# Side-chain replacements in a minibinder against a LysR-family regulator

The target was a DNA-binding transcriptional regulator of the LysR family from Eubacteriales, and the binder was a helical miniprotein of 83 residues.

Target sequence: MTLNQLNYFVEVVKQSNFTRAAEKLYVSQSTLSKSIRAVEREVEMELINRQAKEFALTPEGQIFYDYAQRILDFYDEQTTALYERLRRTPGSLHLGMPPTAGTIYFFPLLYDYRKLYPAVDLKITEMTSKSVQQLVHEGTLDIGVVIEPFFDDKMVTQTVYTSEAVLVVSKDHPLANRRSVDSADLAQEQFLMVSRDYMYYDVVIDHCKAAGYTPNITFESSQWDLILEMVAAGQGISILPKPLVDKLYSKRVRQIHLKNPTFPWALTLVYRRDKVLTEPMKDFLALCEEGGGR

Starting binder sequence: MKNEVLHIIKKISEYAYKDFPEVHDFLDELYDEVKENGTPSEEALKIVDRYYKETNGKDPRLARFLFYLKNKLEKLKEEKKKQ

Co-folded model of the target and the binder:
Amino acid sequence: MTLNQLNYFVEVVKQSNFTRAAEKLYVSQSTLSKSIRAVEREVEMELINRQAKEFALTPEGQIFYDYAQRILDFYDEQTTALYERLRRTPGSLHLGMPPTAGTIYFFPLLYDYRKLYPAVDLKITEMTSKSVQQLVHEGTLDIGVVIEPFFDDKMVTQTVYTSEAVLVVSKDHPLANRRSVDSADLAQEQFLMVSRDYMYYDVVIDHCKAAGYTPNITFESSQWDLILEMVAAGQGISILPKPLVDKLYSKRVRQIHLKNPTFPWALTLVYRRDKVLTEPMKDFLALCEEGGGR
Amino acid sequence: MKNEVLHIIKKISEYAYKDFPEVHDFLDELYDEVKENGTPSEEALKIVDRYYKETNGKDPRLARFLFYLKNKLEKLKEEKKKQ
Repeated sequence: MTLNQLNYFVEVVKQSNFTRAAEKLYVSQSTLSKSIRAVEREVEMELINRQAKEFALTPEGQIFYDYAQRILDFYDEQTTALYERLRRTPGSLHLGMPPTAGTIYFFPLLYDYRKLYPAVDLKITEMTSKSVQQLVHEGTLDIGVVIEPFFDDKMVTQTVYTSEAVLVVSKDHPLANRRSVDSADLAQEQFLMVSRDYMYYDVVIDHCKAAGYTPNITFESSQWDLILEMVAAGQGISILPKPLVDKLYSKRVRQIHLKNPTFPWALTLVYRRDKVLTEPMKDFLALCEEGGGR
Repeated sequence: MKNEVLHIIKKISEYAYKDFPEVHDFLDELYDEVKENGTPSEEALKIVDRYYKETNGKDPRLARFLFYLKNKLEKLKEEKKKQ
């Protein structure tokens, strides 16, 4: 007795009609009838009442139907669980990135990846940029996302997105109507900063030092949208990635281009140089090359 | 820390090769200097700072890399003095 024979019997019962069941199963009615008779011979009893005017099961046929349905359901449950377990081992990709990197750049790419490779167990973990570096080294992440400057001789790097960081002020700030500002003009301002656990914190500090000052930091948060709300409330200024400010748009703030120095900003993929690339990794990296140039 | 700095110098030198050949040439010399001596000279630090300032209006990414390198070189030099 085979799973195919159980499936044929169950479908005949569901349709209450041999012709419709055969059509749905893409087999001949004679193939379907022979399969059911073979099952009846094996169990040594009639399962379908052929003397009835309308389609009907025998009492034994009803018992058989109930168990056949349970066997098929169990088979489906177990094979699904098996493939999920197998996919977890050979067909997985674990990405780590700062919270905003997905919003800024990776979300459309990840949507395309899931569509192209639906069998891959794709795990995305949001974490601090410094944690990304450590977890890629340990092998916990397959691929990480960091920002420039980033240098690690144990890793391959690939820049995938470039933009700028901008000054963000309340709409009522004296600088609010400027298209650009010299970075040194911000020396006396109160800065609202992202957490020092992010590489971005150090990049902003370096930018301010390059302009000749150390910023007066009055608030730190890992919540980038909270920083923007506090800027909107007039509690200080911030320097934030332009694409993030564009996505979190508020009429209550103004973004202003930074000069002397300017503030380039870039997202970079990282993975271990000594790692043999899995097929999920190769597919992801190739997708980033095709889409990242724009 | 020395090996980290040598790697940074090499990567920035490769970036500068096409559009800033004088910066590339200096960084190659700096690489050899740090590799042999374990630390940059004061003159090398002044040259890194000069190139940082000169590139700032021309290639902001290169300028940022040079500023990052300058900070790393200063830390390397200070560690050598304490020993």

The site comprised a target loop running from E148 to D153, another loop from P261 to P264, and a helix bearing D206, K209 and A210. At the start, binder helix 1 lay against F151, helix 3 reached P261, and helix 4 spanned both loops and the target helix. Throughout, three-digit residue numbers belong to the target and shorter ones to the binder.

All structures and outcomes here were computed by a prediction model, and none was measured in a laboratory. Each round was built on and compared with the template, meaning the best design up to that point.

## Round 1: Y52->M, R61->T and N71->S

Binder R61, on helix 4, formed a salt bridge with target E148. Y52 on helix 3 only grazed A210, as N71 on helix 4 did D206. After these replacements, the binder was predicted to bind far more loosely, and the template stayed.

The model could not place the variant with confidence. Losing the salt bridge was a plausible cause, but the effects of the three replacements could not be separated.

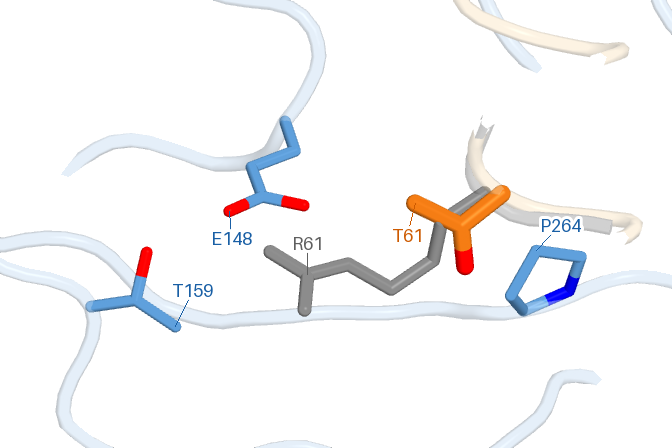
R61->T laid onto the template's pose near target E148, T159 and P264, with the old side chain gray, the new one orange and target residues blue. Dashes in these pictures mark polar contacts in a single prediction; the text counts only contacts that most of the models share.

## Round 2: R61->E

This replacement reversed the charge of the binder residue paired with target E148. Our model estimated that it greatly diminished binding, so R61 remained.

No reliable pose emerged. Glutamate presumably turned an attraction between opposite charges into a repulsion between carboxylates.

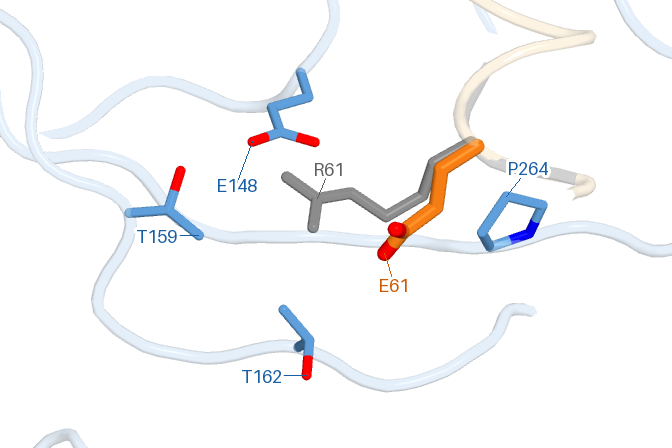
R61->E laid onto the template's pose near target E148, T159, T162 and P264.

## Round 3: F65->Y

Binder F65, on helix 4, rested against target E148, P149 and F151. Carrying F65->Y, the design was predicted to be a weaker binder than the template and was set aside.

Its position on the target was uncertain. Tyrosine adds only a hydroxyl to the ring, and that group may have lacked room or a hydrogen-bond partner.

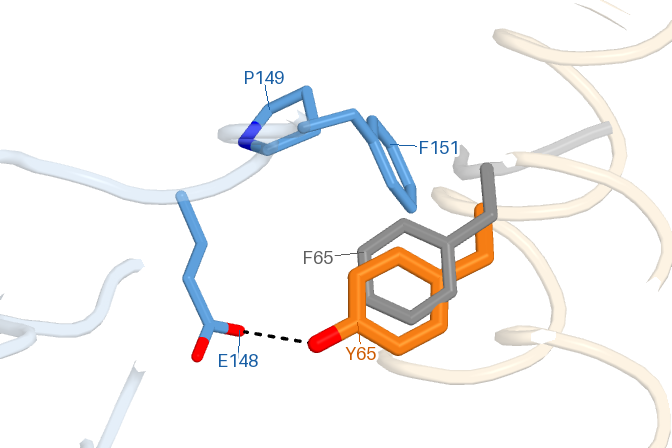
F65->Y beside target E148, P149 and F151.

## Round 4: F65->I

The same ring, lying against target E148, P149 and F151, gave way to a branched aliphatic side chain. The model said that F65->I severely weakened the interface, and the template was unchanged.

Again there was no dependable pose. Isoleucine branches close to the backbone and may have fitted this surface poorly. Hydrophobicity alone did not seem to be enough.

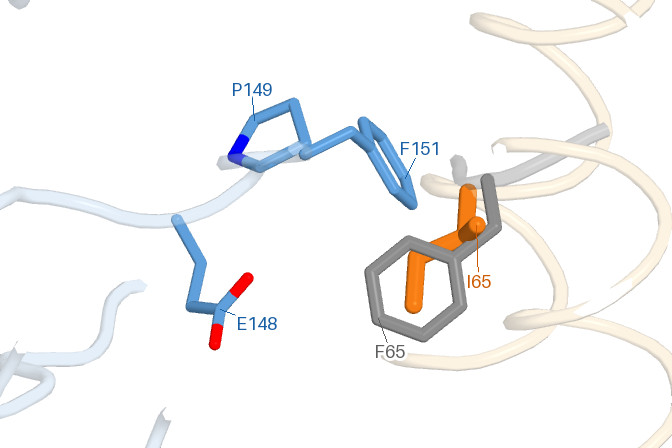
F65->I beside target E148, P149 and F151.

## Round 5: R64->K, F65->A and Y68->W

All three helix 4 residues touched target P149. R64 also met F263, F65 met E148 and F151, and Y68 met F151. Per the model, the combination probably lowered affinity sharply, and it was dropped.

The variant found no convincing placement. Shrinking one side chain while enlarging a neighbor may have distorted the surface facing P149, though no single replacement could be blamed.

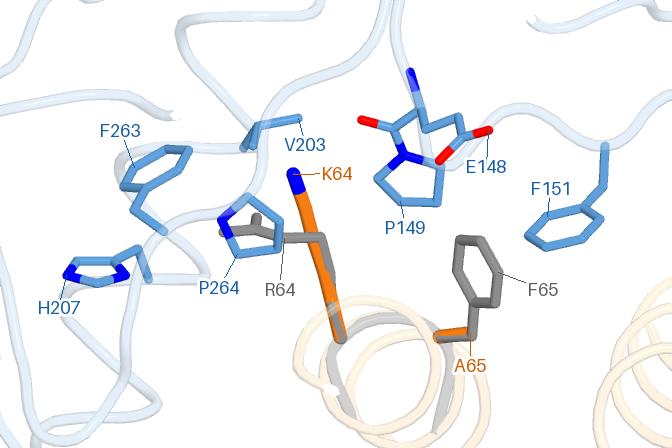
R64->K and F65->A laid onto the template's pose near target E148, P149, F151, F263 and P264.

## Round 6: R64->L

Leucine replaced the binder arginine that lay against target P149 and F263. Predicted binding was far worse than that of the template, which was retained.

The model gave no trustworthy contacts. One reading was that a branched, wholly nonpolar side chain suited this spot poorly because it could not satisfy nearby polar groups.

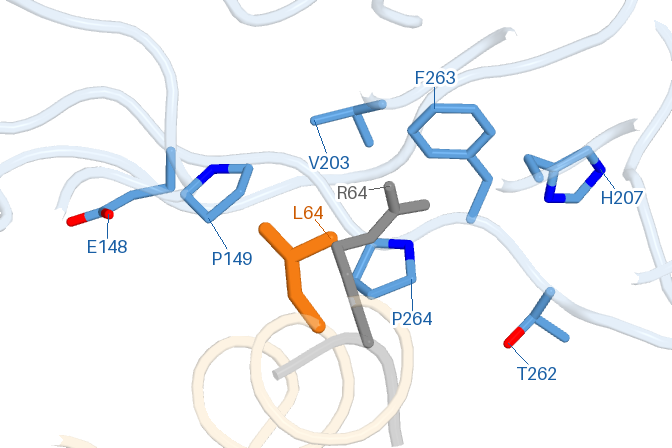
R64->L among target E148, P149, V203, H207, F263 and P264.

## Round 7: N56->D

Binder N56, on helix 3, leaned on target P261. After N56->D, which added a negative charge with little change of shape, the binder was predicted to bind more tightly. This design became the template.

D56 kept the P261 contact, reached T262, and hydrogen-bonded to that threonine's backbone and side chain. Binder R61 also gained contact with T162, and R64 with P264. A carboxylate is a strong hydrogen-bond acceptor, so it probably anchored this loop better than the amide had.

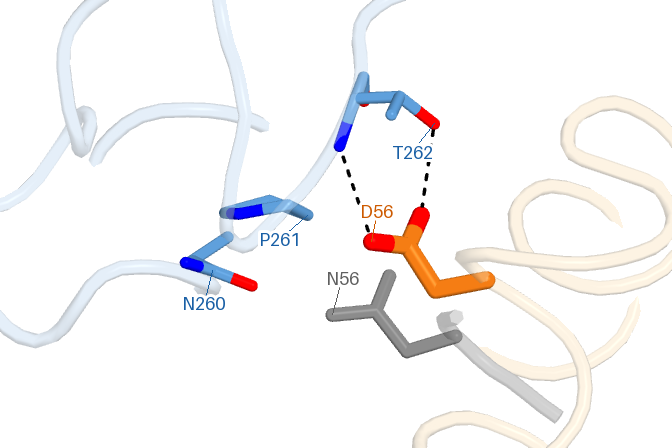
N56->D beside target N260, P261 and T262.

## Round 8: N3->K

Binder N3, early in helix 1, had no consistent contact with the target. Our model estimated that N3->K left binding about the same, and it was not carried forward.

The lysine just brushed target D153. The charges were complementary, but so slight an encounter probably contributed little.

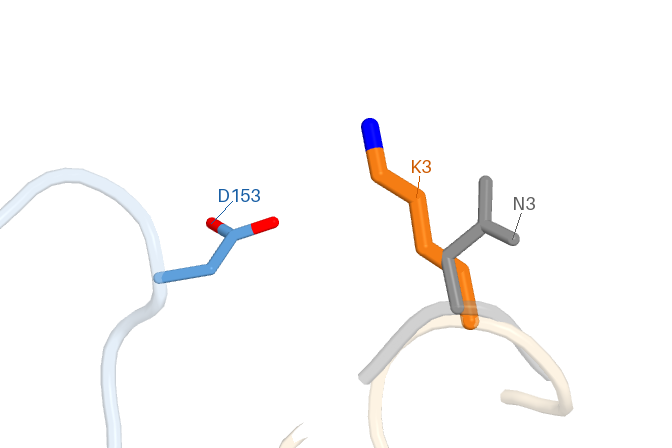
N3->K near target D153.

## Round 9: R64->Q

In this template, binder R64 lay against target F263 and P264. Carrying the shorter, neutral glutamine, the design was predicted to be a much stronger binder, and it became the template.

Q64 nestled against P149 and P264 and hydrogen-bonded to the P264 backbone. The backbone of binder D56 also gained a hydrogen bond to T262. Glutamine seemed to hold a polar tip at a suitable distance from the target's main chain, something leucine could not offer.

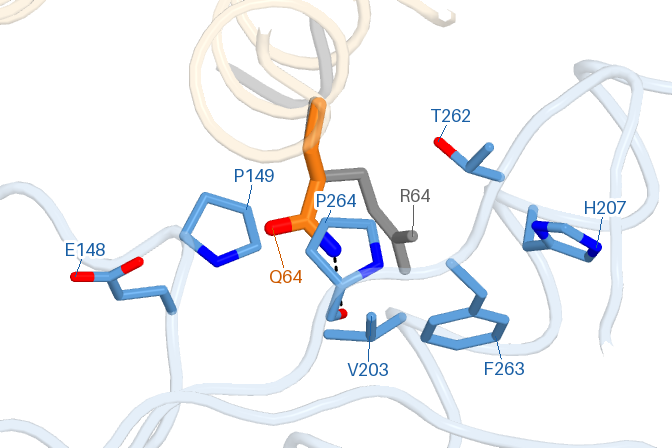
R64->Q among target P149, V203, H207, T262, F263 and P264.

## Round 10: N71->A

Binder N71, on helix 4, made only glancing contact with target D206. The model said that trimming it to alanine greatly weakened the interface, so N71 stayed.

A71 had no lasting target contact. Farther away, binder D56 lost its packing against T262 and the hydrogen bond from its own backbone, while R61 lost its salt bridge to E148. The binder may have shifted as a whole, but the local contacts did not explain why.

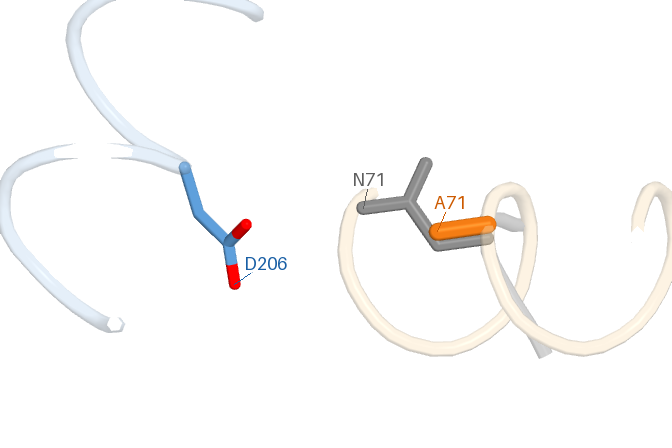
N71->A near target D206.

## Round 11: V5->I, H7->Y and Y52->R

On binder helix 1, V5 had no regular target partner, while H7 touched F151, D152 and D153. Y52, on helix 3, skimmed A210 and P261. Per the model, these replacements probably boosted affinity, and all three entered the template.

Y7 kept the histidine's contacts and added a hydrogen bond to target R273. R52 hydrogen-bonded to the A210 backbone, and I5 still had no partner. Binder F67 picked up contact with K209, while the D56 backbone lost its bond to T262. The longer polar reach of Y7 and R52 could have explained the gain, but neither was tried alone.

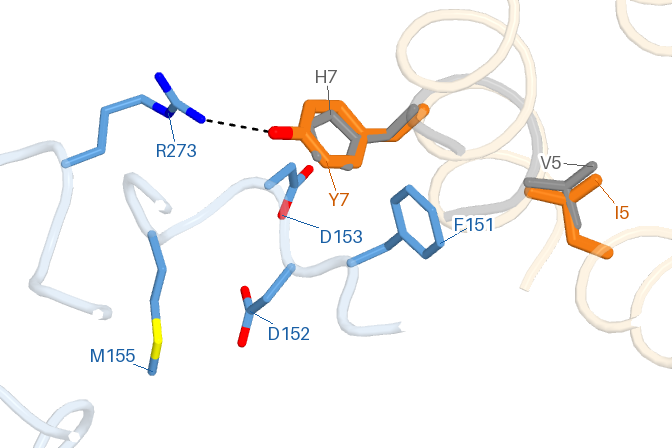
H7->Y and V5->I with target F151, D152, D153, M155 and R273.

## Round 12: I8->A, F65->N and F67->I

Binder I8, on helix 1, touched target F151. On helix 4, F65 covered E148, P149 and F151, and F67 lay along D206, K209 and A210. Predicted binding with the three smaller side chains was on par with that of the template, which stayed in place.

A8 and N65 both touched F151, although N65 no longer reached E148 or P149. I67 exchanged K209 for P261. The rest of the interface may have been secure enough to tolerate less bulk.

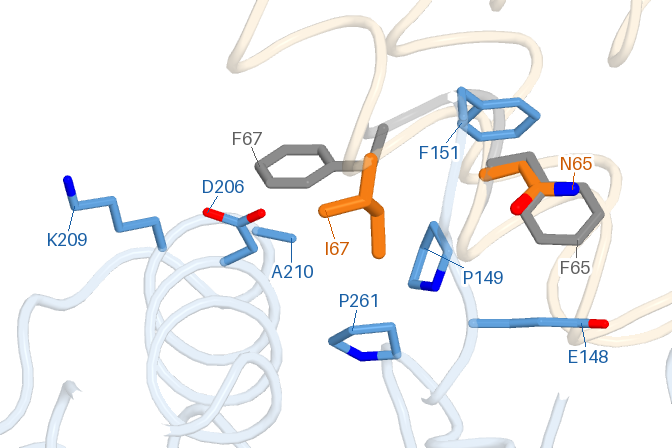
F67->I and F65->N with target E148, P149, F151, D206, K209, A210 and P261.

## Round 13: N3->K

Binder N3 still had no stable target contact when lysine was tried on the newer template. After N3->K, the binder was expected to bind much as before, and N3 was kept.

K3 again only grazed target D153, suggesting that this position lay too near the edge to matter much.

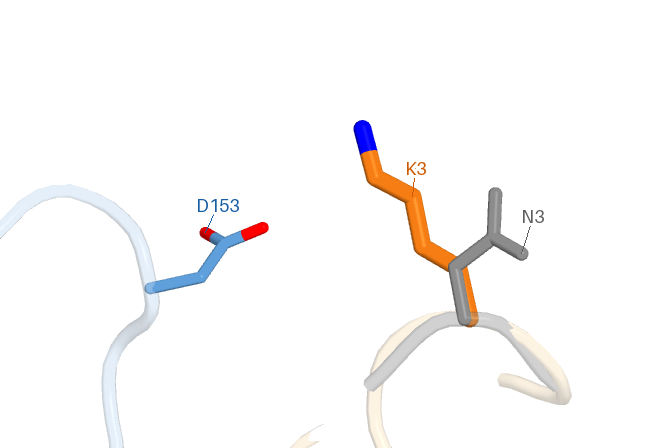
N3->K beside target D153.

## Round 14: R61->L, F65->I and N71->T

By now binder R61 paired with target E148, hydrogen-bonded to T159, and touched T162 and P264. F65 lay on E148, P149 and F151, and N71 brushed D206. Our model estimated that the replacements greatly diminished binding, and none was kept.

L61 merely touched E148, I65 retained P149 and F151, and T71 had no steady partner. The loss of arginine's polar interactions was a likely contributor, but single replacements at each of these positions had already lowered predicted binding.

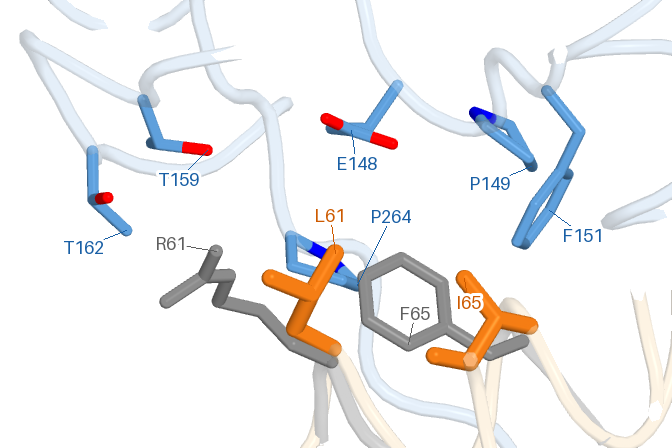
R61->L and F65->I with target E148, P149, F151, T159, T162 and P264.

## Round 15: F67->I

Binder F67 lay along the target helix at D206, K209 and A210. Carrying F67->I alone, the design was predicted to bind about as well as the template, which kept F67.

I67 touched D206, A210 and P261, and binder P60 lost contact with T262. The gains and losses apparently balanced, so an aromatic ring seemed optional here.

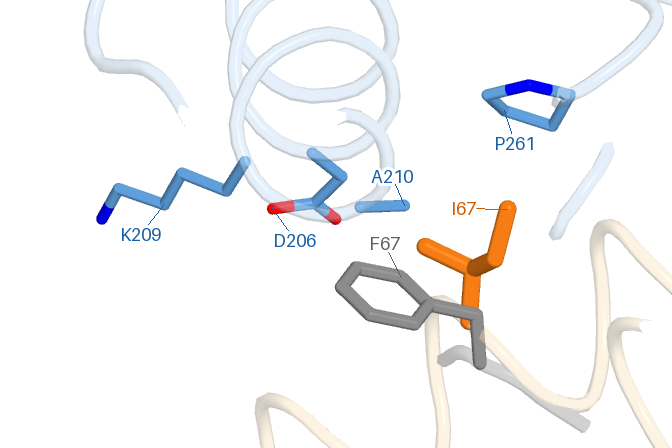
F67->I beside target D206, K209, A210 and P261.

## Round 16: F65->N

A small polar amide replaced the binder ring that covered target E148, P149 and F151. The model said that F65->N left the interface about as strong as before, and the template was unchanged.

N65 touched only F151, so the ring was apparently dispensable in this template. Tyrosine and isoleucine may have suffered from their shapes, or the starting design in which they were tried alone may have depended more on F65.

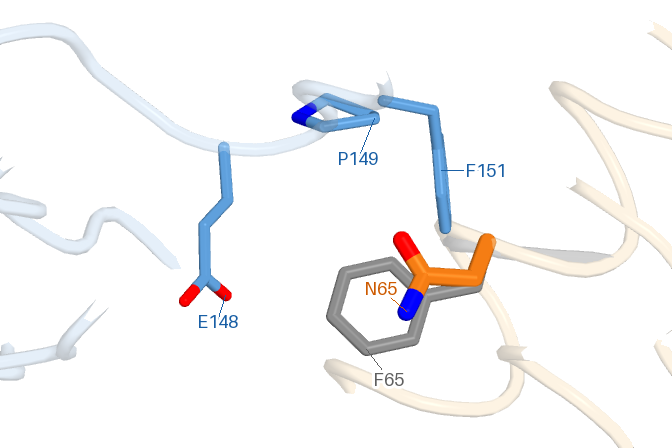
F65->N beside target E148, P149 and F151.

## The resulting design

The best design overall came from round 11 and carried V5->I, H7->Y, Y52->R, N56->D and R64->Q. It was predicted to bind far better than the starting design, and its interface was modelled with confidence.

Final binder sequence: MKNEILYIIKKISEYAYKDFPEVHDFLDELYDEVKENGTPSEEALKIVDRYRKETDGKDPRLAQFLFYLKNKLEKLKEEKKKQ

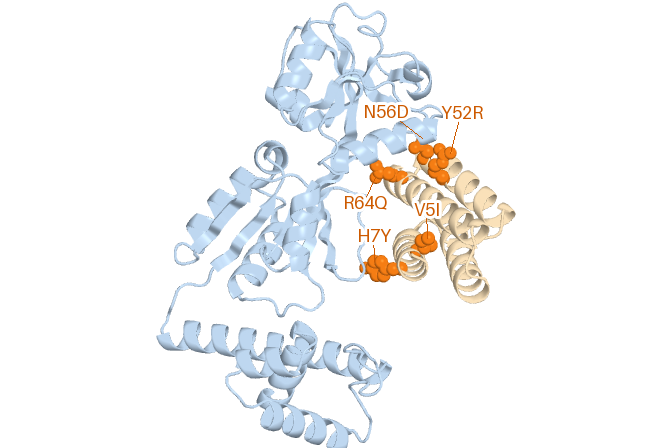
The final complex, with the target pale blue, the binder pale orange, and the side chains that differ from the start as orange spheres.

## What this target wants from a binder

The predictions favored compact polar side chains that hydrogen-bonded to the target's P261 to P264 loop. Aspartate at binder position 56 and glutamine at 64 each helped as a single replacement, with glutamine giving the larger step. The predictions also favored keeping arginine at 61, opposite target E148, and asparagine at 71, despite its faint contact.

Around target F151, the favored design placed Y7, I8, K11, I12, F65 and Y68, although asparagine was tolerated at 65 in the later template. Against the target helix, either phenylalanine or isoleucine served at 67. Y7 and R52 added hydrogen bonds to target R273 and A210, but were favored only as a group with I5. Lysine at position 3 made no clear difference.

The predictions argued against a negative charge at 61, leucine at 64, alanine at 71 and, at least in the starting design, tyrosine or isoleucine at 65. Overall, they favored keeping the salt bridge and matching polar side chains to the target's exposed backbone.